# Edits to a nanobody against magnesium-dependent phosphatase-1

The target is magnesium-dependent phosphatase-1 from the PVC group, possibly a single domain of it.

Target sequence: MSRRIIFLDIDGVLNHWSSPPAPLYFPCDPANVACFNRLVATAGAEIVVSSDWRNIMSWERLCTILVQHGVSGEFVGKTPSLDREGPFDRRPIRGHEVDLWLKEERFEGEFVILDDRGDLEPHGHRLVRTDPEVGLVEADVQRAMQLLGGATDERNNVVDSPLLQNVRDDDL

Starting nanobody (numbered sequentially, like the target): QVQLVESGGGLVQPRGSLRLSCAASGFTGRIKRMSWYRQAPGKEREMVSTIYYAIPYANYSDSVKGRFTISRDNAKNTVYLHMNSLKPEDTAVYYCNADLTDDYPWGQGTQVTVSS

Computed backbone of the complex, before any changes:
């Protein structure tokens, strides 16, 4: 089985900007985290953090905060940070940071990007764009699973059955 | 159109104070970060201070730590740079830059001149 990577943004994915103001000092919404944990478990994916949070605190503290807020899965690293080239450079860089990680790690598996940003060149076709007003929801999980190649884990081929799609919400 | 408008620059004596403002308008979505940069004559543009919106965190270049404070007013989509204990070497054009999720606009700049 090839490895599966989720490139994880946090703001607008594991939290959201709905009314009232989100508790920014406790930066994860339980419903968004539940969706994410279901995706990680179902896909058998590893986590690479692409959020600005990776530039604000140590890796160890970042992982600790995410675990304390219920995020599960294997954190395998963070994307490198790229600088803008000049004082008026308005180009998006998040997709190039992902690209650099893929190249430096020589990654050959499947991946998906969870982000509320719209331009993730050169990997825009791997983007599951969340609505930052609500964060990661079940529809996003389904799109992410489709990009990752569906549930191909140890549960066997029965997971692809249409009948499992109607079982219940808390399974997927 | 997306706009960042800086204001509050001017001429000030050494050890004086100024407050710069940067107001963002004409965008959709949310502000993820606001930054102040400056460029002195003959020098490269340098970061002065950055404030993040999701976590209450701000950083500063070493040359301004303890003298400058960045703050924000979310209702007005505005950040402030409170500049104290100003020195002649703080003379520069000060620029605002923002991460607005899908756009990274710059303001036109505001001149700060500290007399020598």
């Amino acid at each position: 089985m090839s490895r599966r990577i989720i490139f994880l943004d946090i703001d607008g994915v594991l939290n959201h900007w709905s009314s009232p103001p989100a508790p920014l000092y406790f930066p994860c919404d339980p419903a968004n985290v539940a969706c994410f944990n279901r995706l990680v478990a179902t896909a058998g994916a590893e986590i690479v953090v692409s959020s600005d949070w990776r530039n604000i605190m140590s890796w160890e503290r970042l992982c600790t905060i995410l675990v304390q807020h219920g995020v599960s899965g294997e954190f395998v690293g963070k994307t490198p940070s790229l600088d803008r080239e000049g004082p008026f450079d308005r180009r998006p860089i998040r997709g190039h940071e992902v690209d650099l990680w893929l190249k430096e790690e020589r990654f050959e598996g499947e991946f998906v990007i969870l982000d509320d940003r719209g331009d993730l060149e050169p990997h825009g076709h791997r983007l599951v764009r969340t609505d930052p007003e609500v964060g990661l929801v079940e529809a996003d999980v389904q799109r992410a699973m489709q990009l990752l190649g569906g549930a191909t884990d140890e549960r066997n081929n029965v997971v692809d059955s249409p009948l499992l799609q109607n079982v219940r919400d808390d399974d997927l | 159109q997306v706009q960042l408008v800086e204001s509050g620059g001017g001429l000030v004596q050494p050890r004086g104070s100024l407050r710069l403002s940067c107001a963002a308008s004409g965008f959709t979505g949310r502000i993820k970060r606001m930054s102040w940069y400056r460029q002195a004559p003959g020098k490269e543009r340098e970061m002065v201070s950055t404030i993040y919106y999701a976590i209450p965190y701000a950083n500063y270049s070493d040359s301004v730590k303890g003298r400058f404070t960045i703050s924000r007013d979310n209702a007005k989509n505005t950040v402030y740079l409170h500049m104290n204990s100003l020195k002649p070497e703080d003379t520069a054009v000060y620029y605002c830059n923002a991460d607005l999720t899908d756009d990274y606009p710059w303001g036109q700049g505001t001149q700060v001149t500290v007399s020598s």

Every structure and binding outcome reported here comes from computation, and none from experiment.

Step 1. The edit is D to I at position 103, in CDR3, where the aspartate forms a salt bridge with target R90. The variant ranks lower, and the starting design remains the baseline. Isoleucine finds no lasting partner, the pose shifts, and binder W106 loses touch with target F88. The likely cost is trading a charge pair for a hydrophobic group with nothing to rest against.

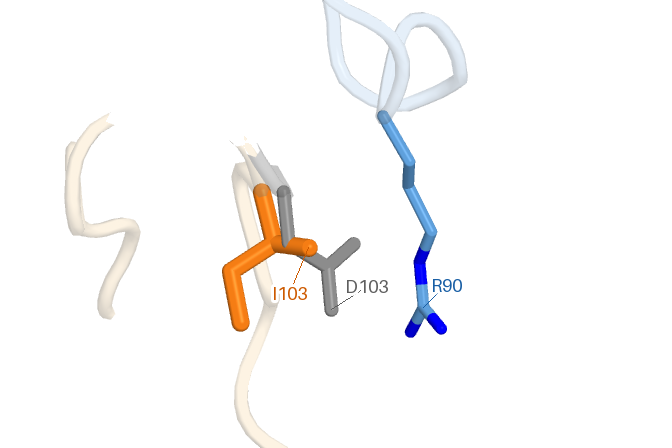
D to I at position 103 near target R90, with the old side chain in gray, the new one in orange and target residues in blue. In every panel, a dashed line is a polar contact in that particular model; the discussion ignores those that don't recur across predictions.

Step 2. In CDR2, the edit is Y to L at position 52, whose ring lies against I56 in a target helix. Predicted affinity rises, and this variant becomes the baseline. Leucine reaches both W53 and I56 of the target. The pose shifts, bringing binder T50 against target I56 and binder R33 into a salt bridge with target D52, although binder Y57 leaves I56. The gain may owe as much to this reseating as to the leucine itself.

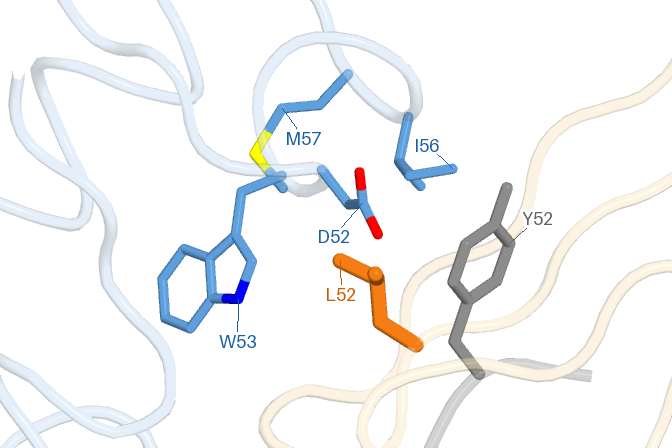
Y to L at position 52, with target D52, W53, I56 and M57.

Step 3. CDR3 takes D to Y at position 99, D to M at position 102 and Y to T at position 104. Binder D99 pairs with target R117 while lying near the like-charged target D52. D102 forms a salt bridge with target R129 and a hydrogen bond to the G118 backbone, and Y104 leans on target R84 and R117, hydrogen-bonding to the latter. The calculation disfavors the set, which is dropped. Y99 hydrogen-bonds to target R94 and R117 and T104 keeps the R117 bond, but M102 only grazes R129. Removing acids and an aromatic ring from an arginine-rich surface is a plausible cause, though no edit can be singled out.

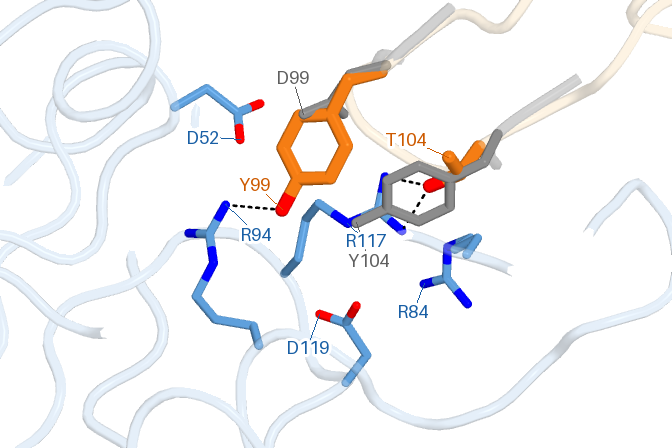
D to Y at position 99 and Y to T at position 104, with target D52, R84, R94, R117 and D119.

Step 4. The edit is A to G at position 54, in CDR2. The alanine rests on F26 in a target loop, and their backbones share a hydrogen bond. This variant ranks lower and is set aside. Glycine loses its hold on F26 and merely brushes target D11 and P27. Without a side chain, the loop is probably too flexible to maintain the backbone pairing.

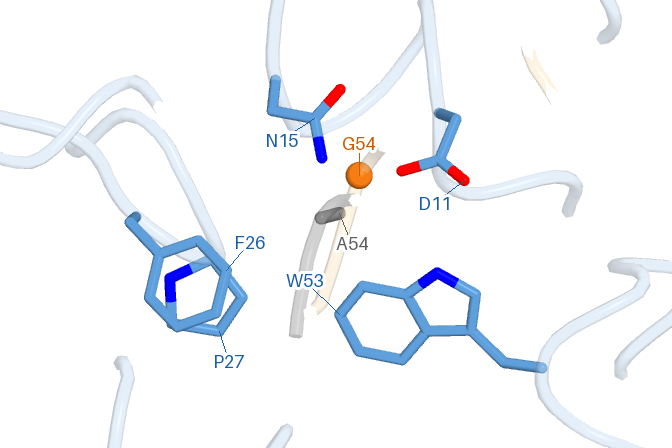
A to G at position 54, with target D11, N15, F26, P27 and W53.

Step 5. Further along CDR2 comes A to V at position 58, which has only marginal contact with target I56. Predicted affinity falls, so alanine stays. Valine touches I56 just as faintly, and the contacts do not explain the result.

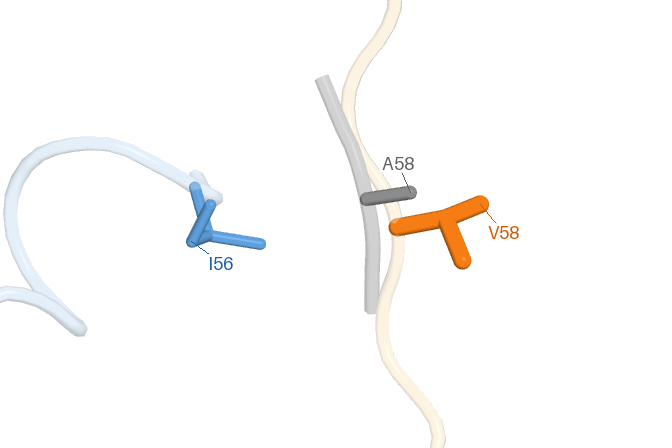
A to V at position 58, with target I56.

Step 6. The edit is N to E at position 59, also in CDR2. The asparagine hydrogen-bonds to the backbone of target N55 and sits against I56. The variant ranks far lower and is discarded. Glutamate loses the bond and keeps little contact with I56. An amide can donate a hydrogen bond to a backbone carbonyl and a carboxylate cannot, which probably accounts for the drop.

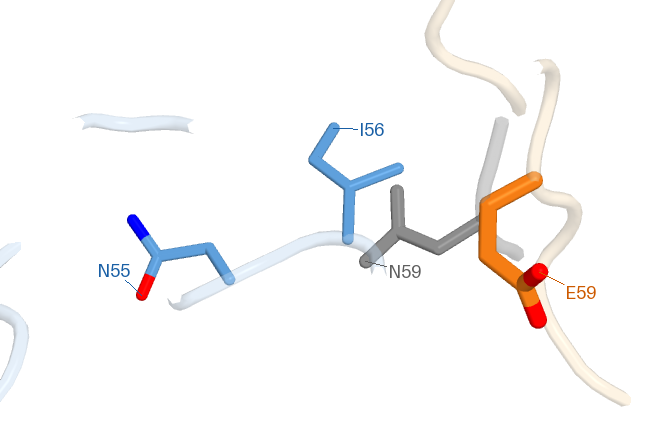
N to E at position 59, with target N55 and I56.

Step 7. This step combines G to E at position 29, L to K at position 52 and D to N at position 102. G29, in CDR1, skims target W17; L52 covers target W53 and I56; and D102 engages target G118 and R129. The combination is strongly disfavored by the calculation, and the baseline stands. No reliable pose emerges, so new contacts cannot be read. A lysine on a hydrophobic patch and the loss of the acid facing R129 are both possible causes.

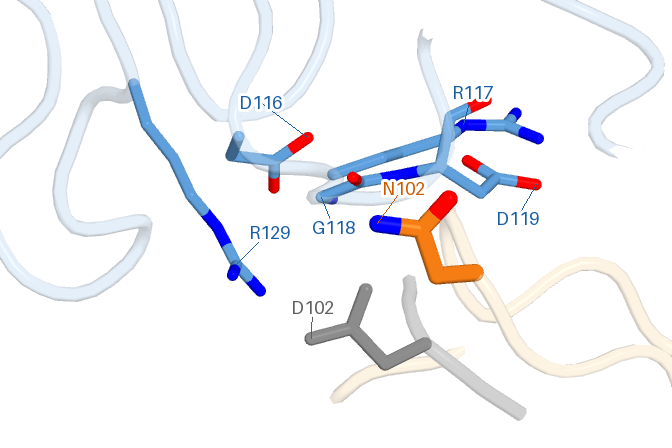
D to N at position 102, with the variant laid onto the baseline pose beside target D116, R117, G118, D119 and R129.

Step 8. The edits are T to L at position 28, I to A at position 55 and L to I at position 100, spanning the CDRs. Only I55 has steady partners, target P27 and W53. The variant ranks lower and is not kept. Alanine retains W53 but no longer reaches P27, and binder Y57 loses a hydrogen bond to target R61. The other new residues stay out of steady contact. Too little bulk at 55 is a reasonable inference, but it is not isolated here.

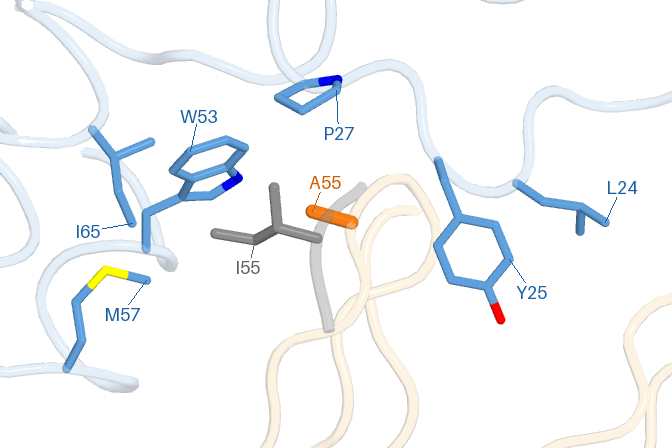
I to A at position 55, with target L24, Y25, P27, W53, M57 and I65.

Step 9. The edit is I to V at position 55, again replacing the CDR2 side chain that meets target P27 and W53. The calculation favors it, and it joins L52 in the baseline. Valine keeps the same partners, so the contacts offer no direct explanation. A shorter branched side chain may fit more easily while still reaching the proline.

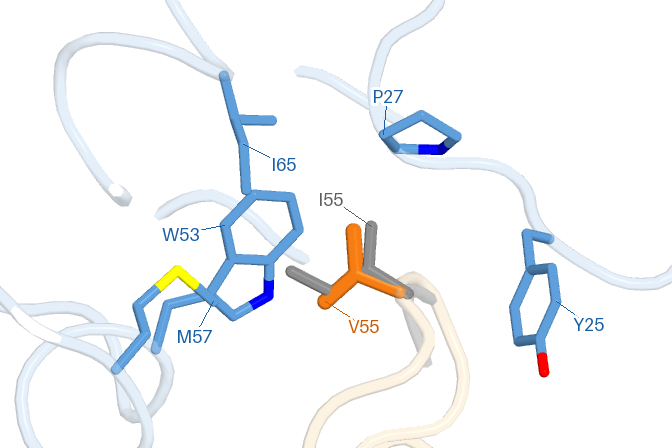
I to V at position 55, with target Y25, P27, W53, M57 and I65.

Step 10. The edits are L to N at position 52, Y to D at position 57 and D to Y at position 99. L52 contacts target W53 and I56, Y57 now lies along target M57, R61 and I65, and D99 sits near target D52. Predicted affinity falls steeply, and none of the edits is retained. The complex cannot be modelled with confidence. Placing small polar groups on a largely hydrophobic surface could disrupt the CDR2 contact, though the edit at 99 may also contribute.

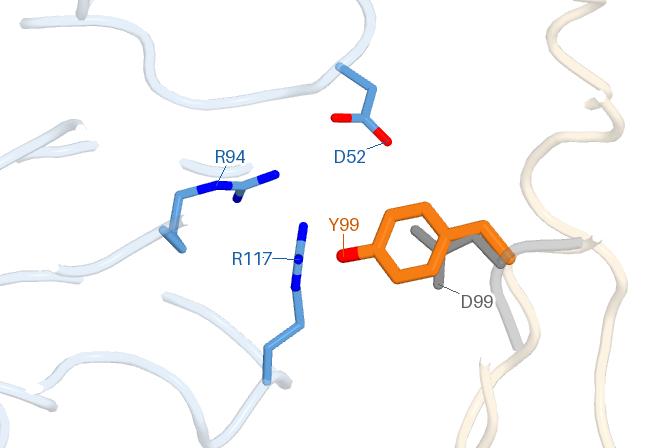
D to Y at position 99, with the variant laid onto the baseline pose beside target D52, R94 and R117.

Step 11. A to G at position 54 is repeated on the baseline carrying V55. Here the alanine touches target W53 as well as F26, with the backbone bond to F26 intact. The variant ranks far lower and is dropped. Glycine again loses F26, while binder V55 slips off target P27 and binder T50 off target I56. This suggests that position 54 helps hold its CDR2 neighbors in place.

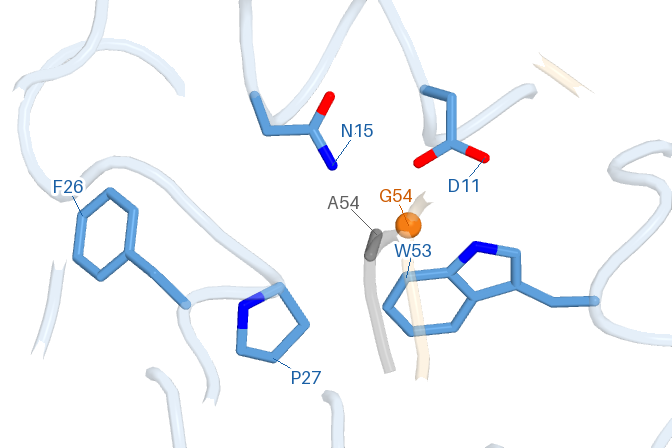
A to G at position 54, with target D11, N15, F26, P27 and W53.

Step 12. This step brings A to V at position 54, A to G at position 58 and T to Q at position 101. A54 meets target F26 and W53, and A58 grazes target I56. T101, in CDR3, hydrogen-bonds to target D116 and rests against both it and R117. The set is disfavored, leaving the baseline unchanged. V54 adds contact with target P27 but lacks the backbone bond to F26, and G58 has no steady partner. Q101 bonds to the D116 backbone and extends to target P132. A β-branched residue at 54 may disturb the backbone pairing, but its effect cannot be separated from the others.

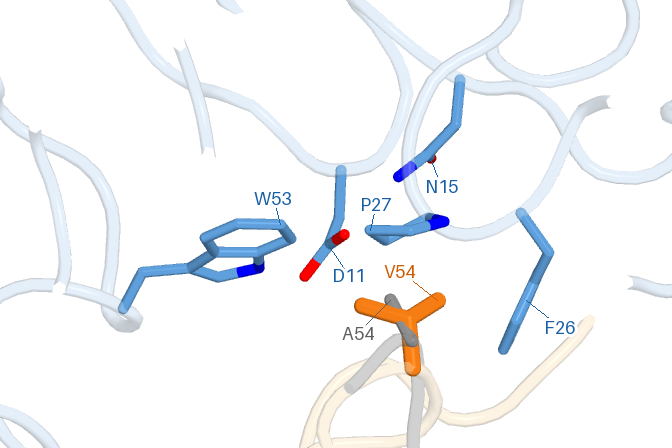
A to V at position 54, with target D11, N15, F26, P27 and W53.

Step 13. In CDR1, the edit is R to M at position 30. The arginine lies against target W17 and F26 and hydrogen-bonds to the S19 backbone. Predicted affinity is about unchanged, and the baseline keeps arginine. Methionine retains both aromatic partners and adds target D11, while the S19 bond and binder A54's backbone bond to F26 disappear. Gains and losses seem to cancel, suggesting that a long side chain matters more here than its charge.

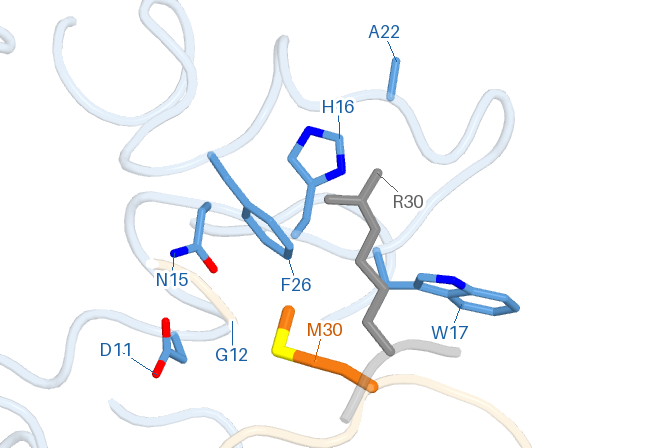
R to M at position 30, with target D11, G12, N15, H16, W17, A22 and F26.

Step 14. The edit is D to W at position 102. This CDR3 aspartate touches target R117, bonds to the G118 backbone and pairs with R129 on a target strand. The variant ranks about level with the baseline and is not adopted. Tryptophan instead settles against target W17 and P132. That nonpolar contact may offset the lost polar interactions.

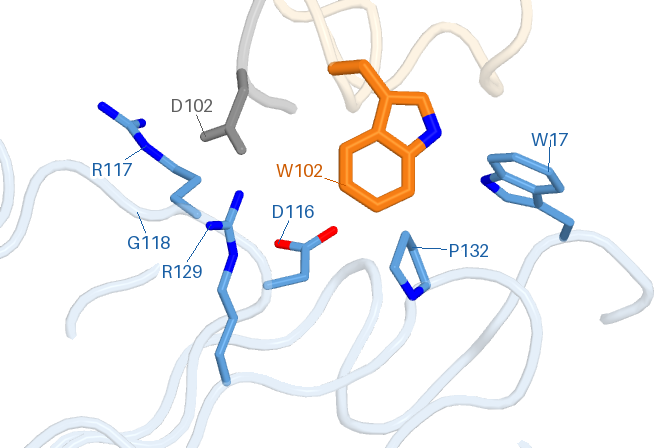
D to W at position 102, with target W17, D116, R117, G118, R129 and P132.

Step 15. The edits are R to M at position 30, R to N at position 33 and A to Y at position 54. R30 contacts target W17, S19 and F26, R33 in CDR1 forms a salt bridge with target D52, and A54 meets target F26 and W53. Predicted affinity rises, and all these edits enter the baseline. M30 nestles against target D11, G12, H16 and W17, and N33 hydrogen-bonds to D52. Y54 reaches target A22 while preserving both the F26 contact and its backbone bond. Fuller coverage of these target loops is a likely reason. Since M30 alone was neutral, the gain probably involves N33, Y54 or the combination.

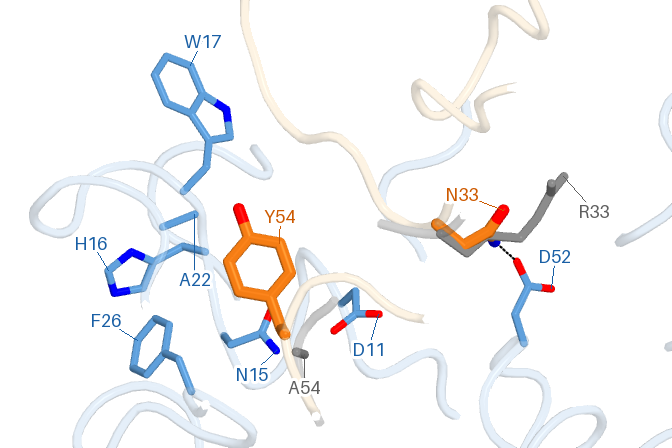
A to Y at position 54 and R to N at position 33, with target D11, N15, H16, W17, A22, F26 and D52.

Step 16. D to W at position 102 is applied to this baseline, where the aspartate still engages target R117, G118 and R129. The calculation disfavors the edit, and aspartate stays. Tryptophan reaches target P132 but not W17, and binder T101 loses its side-chain packing against target R117. Compared with step 14, there seems to be too little new contact to repay the lost salt bridge.

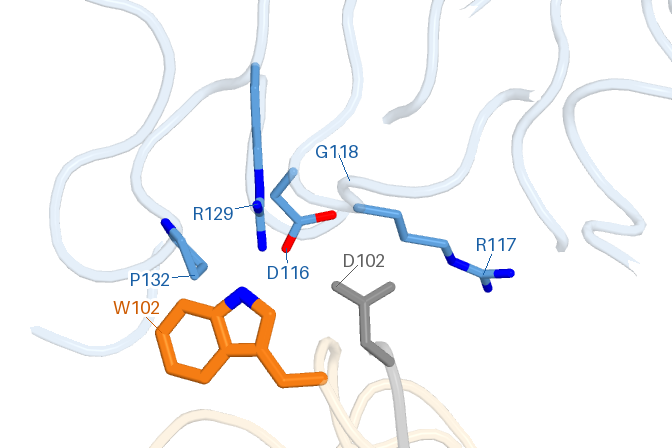
D to W at position 102, with target D116, R117, G118, R129 and P132.

Step 17. The edit is L to Y at position 52, restoring the original residue where leucine spans target W53 and I56. The ranking hardly moves, and leucine is kept. Tyrosine touches only I56, and the bonds from binder K32 to target D9 and from binder N33 to target D52 are lost. New contacts from framework Y37 and R45 to target P87 and F88 may compensate. Leucine's advantage in step 2 therefore appears to depend on the surrounding sequence.

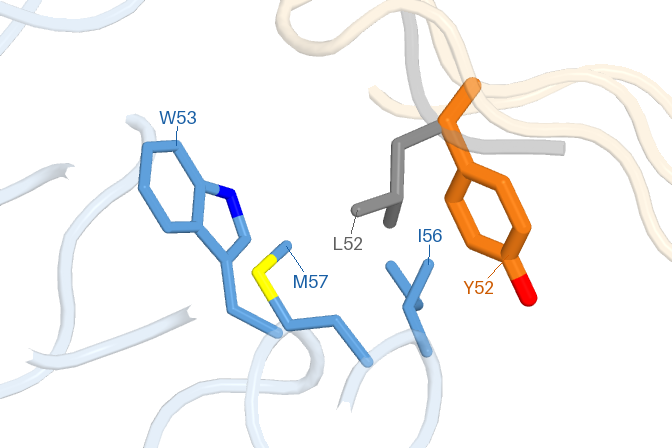
L to Y at position 52, with target W53, I56 and M57.

The best design is that of step 15, carrying M30, N33, L52, Y54 and V55. It ranks far higher than the start, and its interface is predicted with confidence.

Final sequence: QVQLVESGGGLVQPRGSLRLSCAASGFTGMIKNMSWYRQAPGKEREMVSTILYYVPYANYSDSVKGRFTISRDNAKNTVYLHMNSLKPEDTAVYYCNADLTDDYPWGQGTQVTVSS

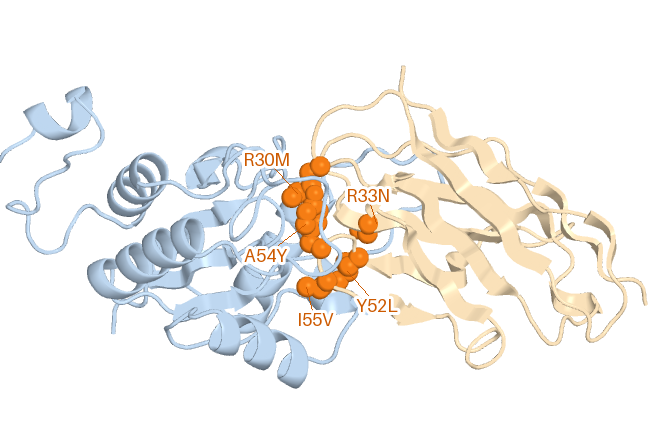
The whole final complex, with the target in pale blue, the binder in pale orange and side chains that differ from the start as orange spheres.

Against this target, the predictions favor a mainly hydrophobic CDR2. That means leucine or tyrosine at 52 against target I56, a compact valine at 55 against target P27 and W53, and tyrosine at 57 along target M57, R61 and I65. Position 54 does best with a residue that preserves the backbone bond to target F26, and 59 with an amide facing the target N55 backbone. In CDR1, a long side chain at 30 covers target W17, and N33 bonds to target D52. Binder K32, never varied, pairs with target D9 and D116. In CDR3, the predictions support keeping acids at 102 and 103, with D99, T101 and Y104 gathered around target R117.

The predictions disfavor glycine at 54, valine at 58, glutamate at 59 and isoleucine at 103, while tryptophan at 102 is neutral at best. Lysine or asparagine at 52 and aspartate at 57 also look risky, although they were tried only alongside other edits.